# A nanobody against a bacterial LuxR-type helix-turn-helix domain

The target is a bacterial HTH luxR-type domain-containing protein, of which this sequence may be only one domain: MNSETTKPTQPSPLTRQEHNLLVQLAEGSTRTQVAKAWDISVSRVNLLMREVEKKLGARTTEHAVAIAIRSGWH

The starting design is a nanobody (VHH) of 123 residues: QVKLEESGGGSVQAGGSLRLSCAASGHTAYYPAMGWFRQVPGKEREGVARINLYSGKTWYADSVRDRFTISQDNAKNTVYLQMNSLKLEDTAIYYCTLFRKSDYDGSWKPKVWGQGTQVTVSS

Backbone model:
């Protein structure tokens, strides 16, 4: 279990926007709350999340968050 | 734990152009917009331009509209300010800024500031 801040050694397939979406969701924000905070539509958030799931091979938001956390992508 | 690195400032003759850059690093998830303020010595900072990093929507102060263009490079988490047709009154310290939308009134509030870069326009 590695808690060091020096990292990450594994390249992330996610763009910064995709990463930031996962951060917000992992902290408990709903997609609607993210849409409001970012001043974009929920449909836009949903499309962004679909890309994240595709890139990570995840079937759910929770699975995608878990993958990102285990891979050290923050 | 967010850092902003500004570059591109300098001196230019009136009518000339400059391009400012600002790269953001660290925990940027809380700041959906980036932009620029400027400060003339002896005056308060004033907003110049802002871009929503997710929608691409822009805002400009009336004094720079049609002369300045803000843009972003999503891959580099960087914004640029293309400043054309520069005037003497554009001389200022330009600060890159990260914004968060206010929960109270929905306005964009500057939250993180760069160190500033000098732009000097001479005749």
């Amino acid at each position: 279990m590695n808690s060091e801040t020096t990292k990450p050694t594994q390249p992330s397939p996610l763009t910064r926007q995709e990463h930031n979406l996962l951060v917000q969701l992992a902290e408990g924000s709903t997609r609607t709350q993210v849409a409001k905070a970012w001043d974009i539509s929920v449909s836009r958030v949903n499309l962004l999340m679909r890309e994240v799931e595709k890139k990570l091979g995840a079937r759910t938001t929770e699975h995608a968050v878990a993958i990102a956390i285990r891979s050290g992508w923050h | 734990q967010v850092k902003l690195e500004e570059s591109g400032g300098g001196s230019v003759q009136a009518g000339g152009s400059l391009r400012l850059s600002c790269a953001a690093s660290g925990h940027t998830a809380y700041y959906p917009a980036m932009g620029w303020f400027r400060q003339v010595p002896g005056k308060e900072r004033e907003g110049v331009a802002r871009i929503n990093l997710y929608s691409g929507k822009t805002w400009y102060a009336d004094s720079v509209r049609d002369r300045f263009t803000i843009s972003q490079d999503n891959a580099k988490n960087t914004v640029y300010l293309q400043m054309n047709s520069l005037k003497l009154e554009d001389t200022a310290i330009y600060y890159c800024t990260l914004f968060r939308k206010s929960d109270y009134d929905g306005s964009w509030k500057p939250k993180v500031w760069g160190q500033g870069t000098q732009v000097t326009v001479s005749s």

Residues are numbered sequentially along each chain, with no antibody numbering scheme. All structures and outcomes here are computed, and none has been checked by experiment.

In the binder's CDR1, Ala29 rests on the target's helical Asn20 and Val23 and forms a backbone hydrogen bond to Gln24, while Tyr30 hydrogen-bonds to target Glu27 and Pro32 lies against target Trp38. In CDR2, Asn52 bonds to the Trp38 backbone, the Leu53 backbone bonds to target Gln17, and Tyr54 sits against target Gln17, Trp38 and Ile40 while bonding to Asn20. CDR3 meets the target's loop residue Asp39 through Trp108 and a salt bridge from Lys101. Framework residues Asn74 and Asn77 reach target Gln17 and Arg16, respectively.

Each round makes several replacements in the parent, the best design so far, and compares the result with it.

Round 1. Y30L, N52S and Y54Q together score far below the parent. The variant has no reliable pose, so only the old contacts can guide interpretation. Leucine cannot make Tyr30's hydrogen bond to target Glu27, serine has less reach than Asn52, and glutamine lacks Tyr54's flat packing surface.

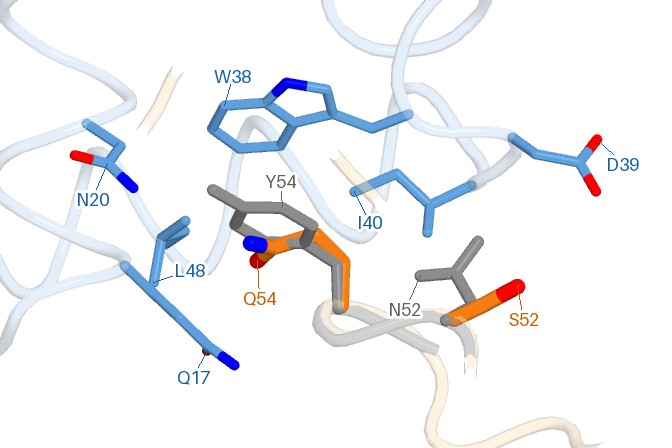
Y54Q and N52S laid onto the parent's pose near target Gln17, Asn20, Trp38 and Ile40, with old side chains gray, new ones orange and target residues blue. The close-ups each come from a single predicted structure, whose polar contacts are dashed; the text counts only contacts that most of the models share.

Round 2. N52Y with Y54I is predicted to weaken binding greatly, and the nanobody's placement becomes uncertain. A bulky ring may not fit where Asn52 approaches the target's Trp38 backbone, and isoleucine has no hydroxyl to offer target Asn20.

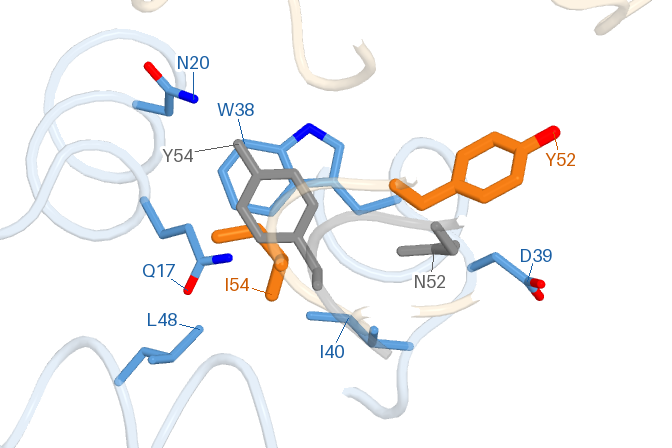
Y54I and N52Y near target Gln17, Asn20, Trp38 and Ile40.

Round 3. With A29N and Y54I, the modelled interface deteriorates sharply. No dependable pose emerges even with Asn52 intact. The loss of Tyr54 is again a suspect, but so is a larger, polar side chain where Ala29 meets target Val23.

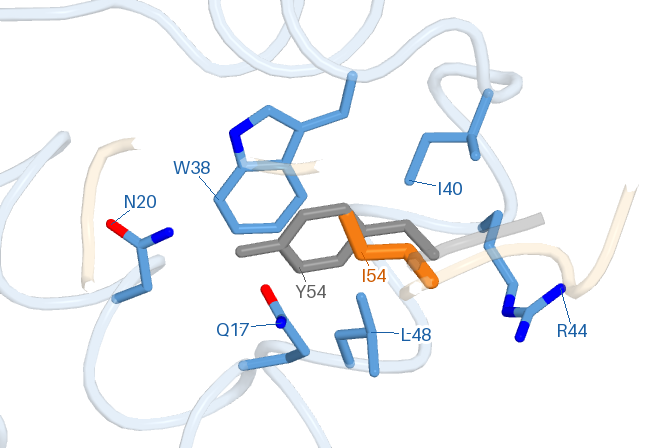
Y54I beside target Gln17, Asn20, Trp38 and Ile40.

Round 4. The calculation strongly disfavors Y30H, S55T and K101V, and cannot place the variant with confidence. Ser55 only grazes target Ile40, so the likelier costs lie elsewhere: valine cannot form a salt bridge with target Asp39, and histidine may fall short of target Glu27.

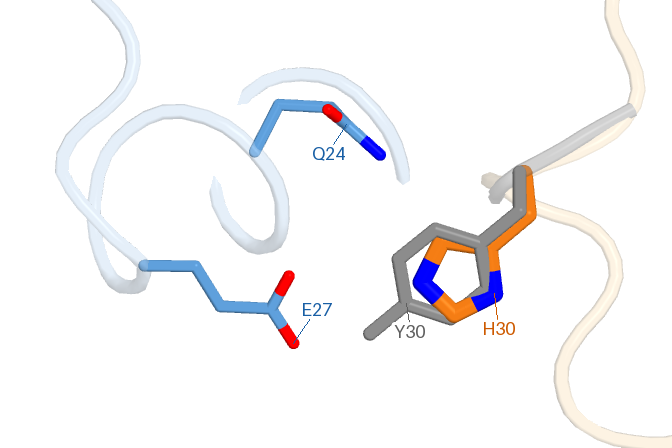
Y30H laid onto the parent's pose beside target Gln24 and Glu27.

Round 5. A29S with K101R improves the modelled interface. Arg101 keeps the salt bridge to target Asp39, adds a hydrogen bond to the Lys36 backbone and packs against Ala37, as suits a broad guanidinium group with several donors. Ser29 stays on target Asn20 and Val23 but loses the backbone bond to Gln24, while Tyr54 gains one to target Arg44. The contacts suggest arginine contributes more, though neither replacement is tested alone. Both carry forward.

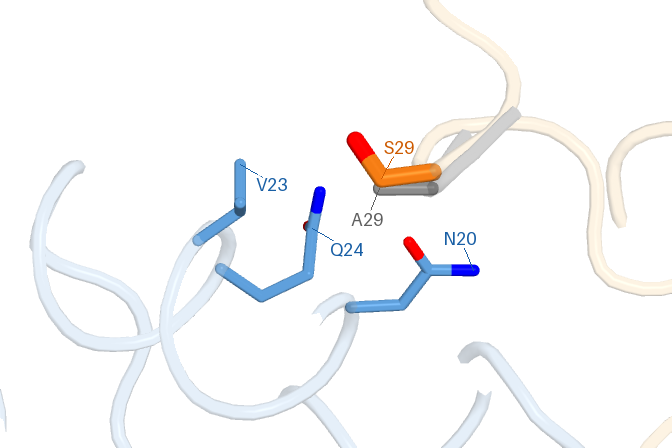
A29S against target Asn20, Val23 and Gln24.

Round 6. L53G, Y54L and R101K fall far below the new parent, with no trustworthy pose. Lysine is compatible with the starting pose, so suspicion falls mainly on CDR2. Glycine may loosen the backbone that bonds to target Gln17, and leucine supplies neither Tyr54's ring nor its hydroxyl.

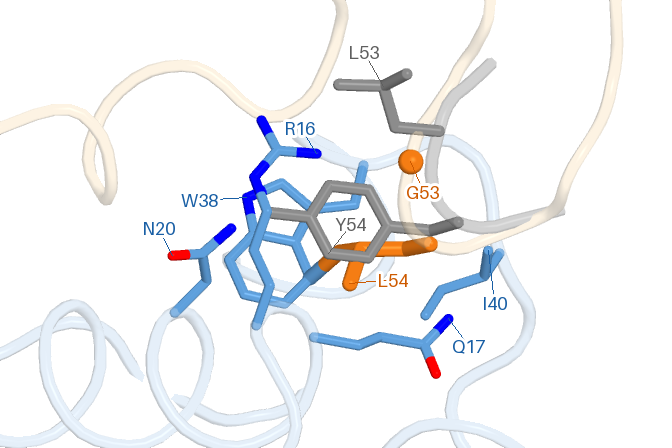
Y54L and L53G near target Arg16, Gln17, Asn20, Trp38 and Ile40.

Round 7. Predicted binding weakens markedly with T28W and R101F, and the pose is unresolved. Phenylalanine has neither the charge for target Asp39 nor a donor for the Lys36 backbone. Tryptophan may also crowd the spot where Thr28 brushes target Arg16 and Asn20.

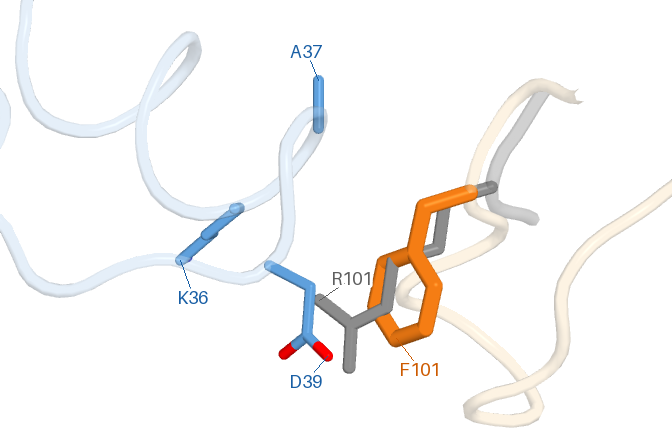
R101F beside target Lys36, Ala37 and Asp39.

Round 8. G26D, S29P and W108F are favored by the calculation. Pro29 keeps the packing on target Asn20 and Val23 and recovers the backbone bond to Gln24. Binder His27 now packs against target Arg16 and His19, its backbone bonding to Arg16. Proline may be holding CDR1 in a suitable shape, and Asp26 brings a complementary charge to the edge of Arg16. Phe108 touches target Asp39 less than tryptophan does. The credit cannot be divided, and all three enter the parent.

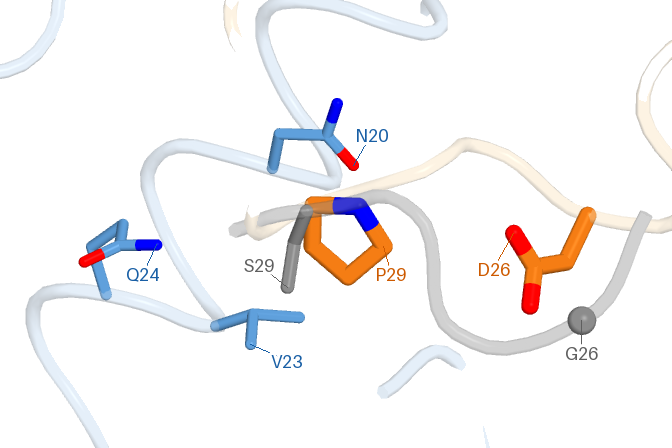
S29P and G26D, shown with target Asn20, Val23 and Gln24.

Round 9. P29Y and Y30H cause a large deterioration in the modelled interface. Tyr29 packs on target His19, Asn20 and Val23 and bonds to the backbone of target His74, but the bond to Gln24 disappears. His30 merely grazes Gln24, giving up Tyr30's hold on Val23 and Glu27. Binder His27 loses its backbone bonds to target Arg16 and Asn20, and binder Asn74 its packing on Arg16. One residue's new contacts seem to come at its neighbors' expense.

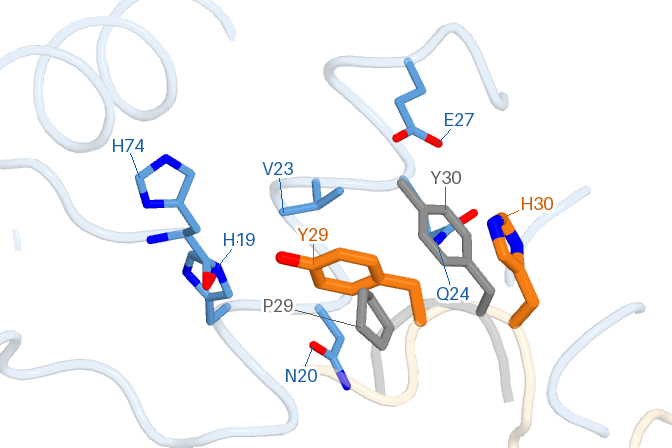
P29Y and Y30H among target His19, Asn20, Val23, Gln24, Glu27 and His74.

Round 10. N52S with L53N scores far below the parent and yields no credible placement. In the parent, Leu53 packs on target Arg16, whose long aliphatic stem may suit leucine better than asparagine. Serine may also be too short to keep Asn52's bond to the target's Trp38 backbone.

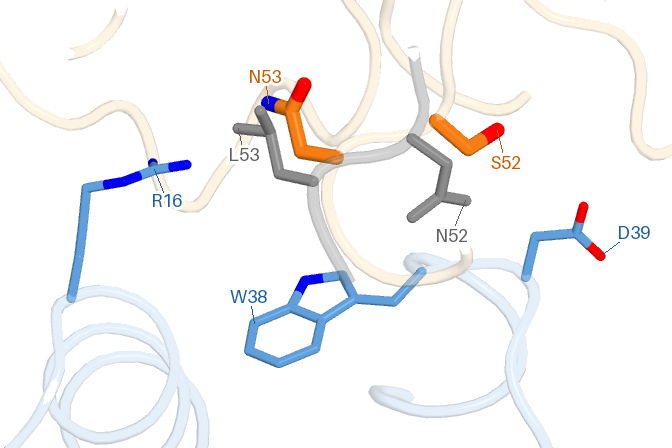
L53N and N52S near target Arg16, Trp38 and Asp39.

Round 11. P29E, M34H and L53Q are heavily disfavored, leaving the pose in doubt. Glutamate removes proline's rigidity and puts a charge near target Val23, while glutamine makes the contact with target Arg16 more polar. Met34 hardly reaches Arg16, but replacing it could disturb the nanobody's own packing.

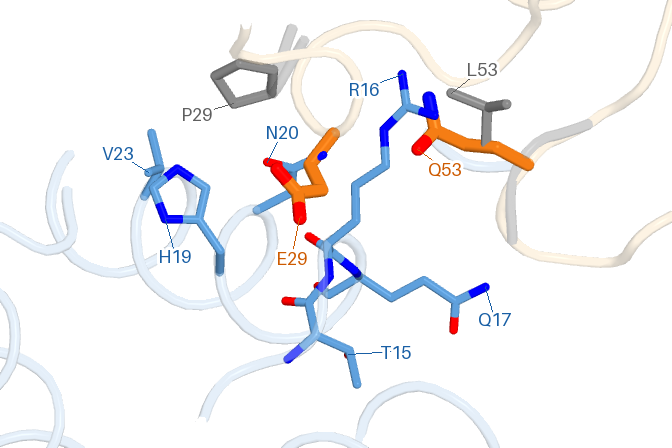
P29E and L53Q laid onto the parent's pose near target Arg16, Gln17, Asn20 and Val23.

Round 12. A much weaker interaction is predicted for H27N, P32L and N52P, with no settled pose. Asparagine lacks the ring that His27 lays on target Arg16 and His19, and leucine adds bulk against target Trp38. Proline cannot donate Asn52's hydrogen bond and may distort CDR2.

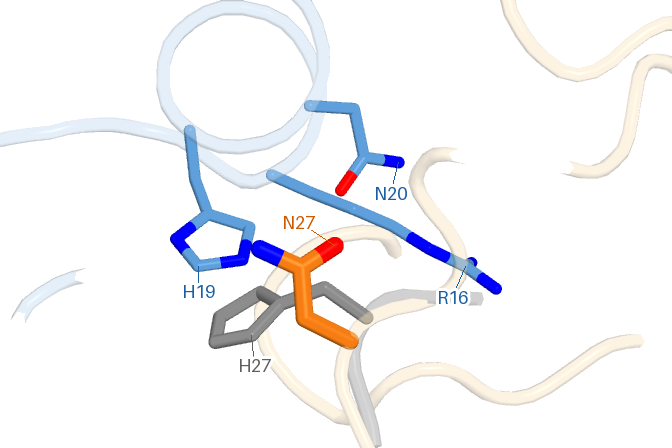
H27N laid onto the parent's pose beside target Arg16, His19 and Asn20.

Round 13. P32A with G56D is predicted to strengthen binding. Ala32 packs on target Trp38 just as proline does, and position 56 has no persistent target contact before or after. The contacts therefore do not explain the gain, which might come from loop shape or overall charge. Both replacements are kept.

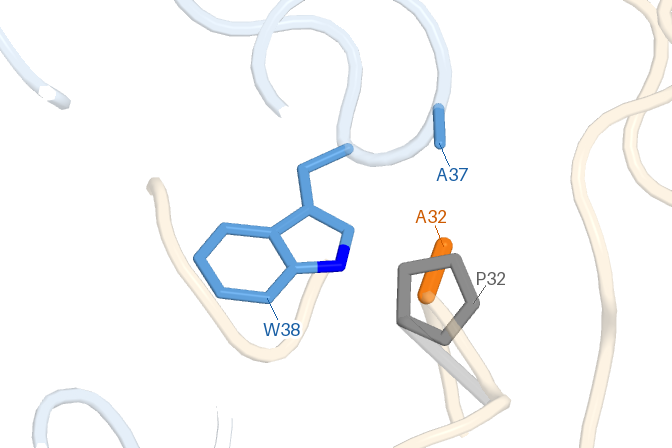
P32A beside target Ala37 and Trp38.

Round 14. The modelled interface deteriorates greatly with L53E, S55A and D103R, and no pose is convincing. Glutamate could in principle pair with target Arg16, but it sacrifices leucine's nonpolar surface. Arg103 may be repelled by target Lys36, which Asp103 lightly touches, and Ser55 has only a marginal contact with target Ile40 to lose.

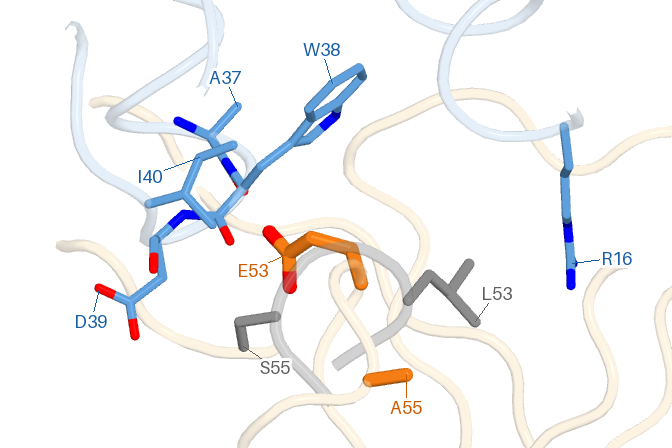
L53E and S55A laid onto the parent's pose near target Arg16, Trp38, Asp39 and Ile40.

Round 15. L53I, Y54N and R101S score far below the parent, again without a reliable placement. Isoleucine retains Leu53's hydrophobicity, but the other changes are drastic. Asparagine is too small to span target Gln17, Asn20, Trp38 and Ile40 as Tyr54 does, and serine forfeits the salt bridge to target Asp39.

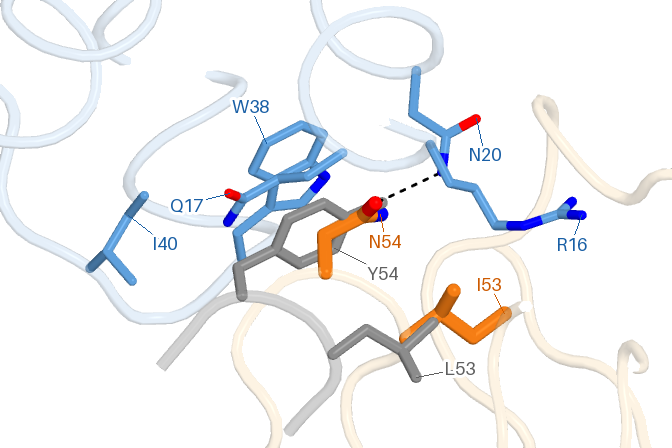
Y54N and L53I near target Arg16, Gln17, Asn20, Trp38 and Ile40.

Round 16. Y30L, S55T and F108W are predicted to weaken binding. Leu30 only skims target Gln24, abandoning the packing on Val23 and the hydrogen bond to Glu27. Thr55 brushes target Asp39 and Ile40, and Trp108 regains its packing on Asp39, but Tyr54 no longer packs on target Asn20 or Ile40. The losses around the two tyrosines probably outweigh the recovered contact.

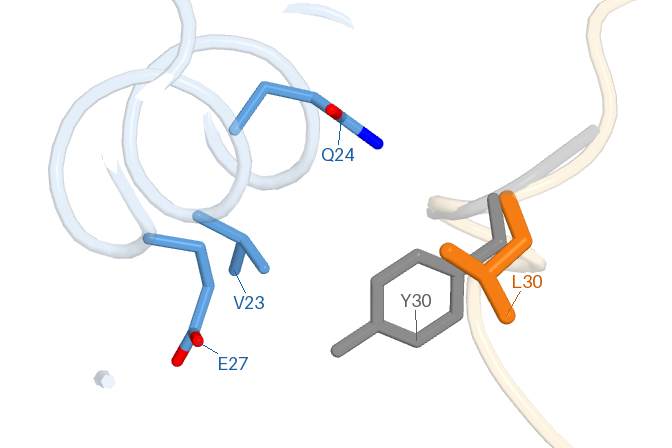
Y30L beside target Val23, Gln24 and Glu27.

Round 17. D26R and D103I are strongly disfavored by the calculation. Neither new residue keeps a steady target contact, whereas the aspartates lie at the edges of target Arg16 and Lys36. CDR1 shifts: His27 loses its backbone bonds to target Arg16 and Asn20, and Thr28 its bond to Arg16. New hydrogen bonds form from the His27 side chain and binder Asn74 backbone to Arg16, and from the Pro29 backbone to target Trp38, but do not compensate. Removing negative charges near basic target residues is a plausible cause.

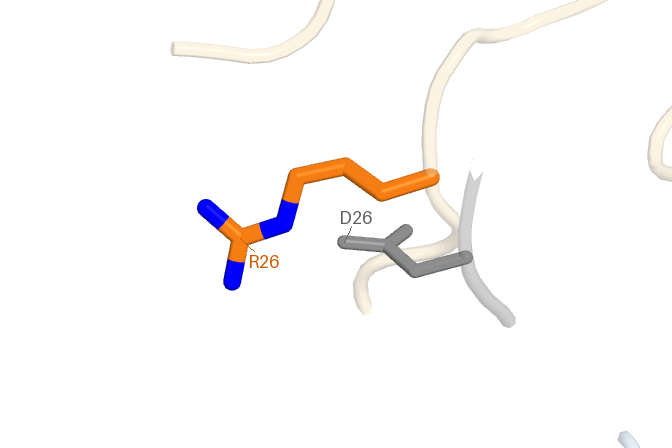
D26R, with no target residue close enough to be drawn.

The best design is the one from round 13, which carries G26D, A29P, P32A, G56D, K101R and W108F relative to the start. It scores far above the starting design, with a confidently predicted interface.

Its sequence is: QVKLEESGGGSVQAGGSLRLSCAASDHTPYYAAMGWFRQVPGKEREGVARINLYSDKTWYADSVRDRFTISQDNAKNTVYLQMNSLKLEDTAIYYCTLFRRSDYDGSFKPKVWGQGTQVTVSS

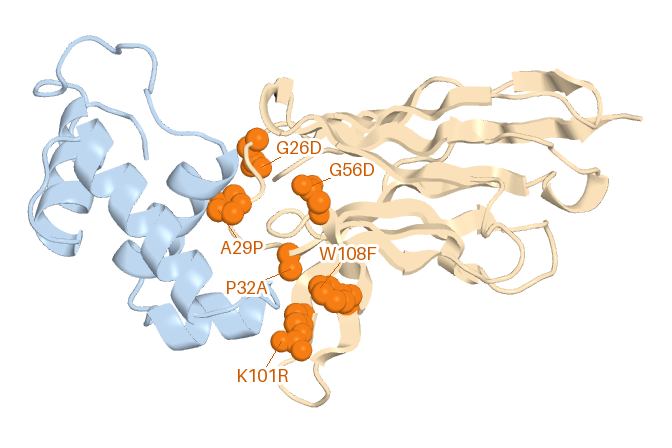
The whole final complex, with the target pale blue, the binder pale orange and side chains that differ from the start as orange spheres.

Because replacements always come in groups, the preference at any one position is an inference. Along the target's helix, the predictions favor a compact residue at binder position 29, proline in the best design, against Asn20 and Val23, followed by Tyr30 reaching Glu27. Target Arg16 is surrounded by the binder's His27 ring, the nonpolar Leu53 and hydrogen bonds from Thr28, Asn74 and Asn77.

Around target Trp38, the predictions favor a small residue at binder position 32, Asn52 for the backbone hydrogen bond, and Tyr54 for both its ring and its hydroxyl. Target Asp39 calls for a positive charge at binder position 101, preferably arginine, which also reaches the Lys36 backbone. Aspartates at binder positions 26 and 103 appear to suit the basic edges of the site.

The calculation disfavors every variant that replaces Tyr30, Asn52, Leu53 or Tyr54. It also argues against bulk at position 29, an uncharged residue at 101, and positive charge at 26 or 103, near the target's Arg16 and Lys36.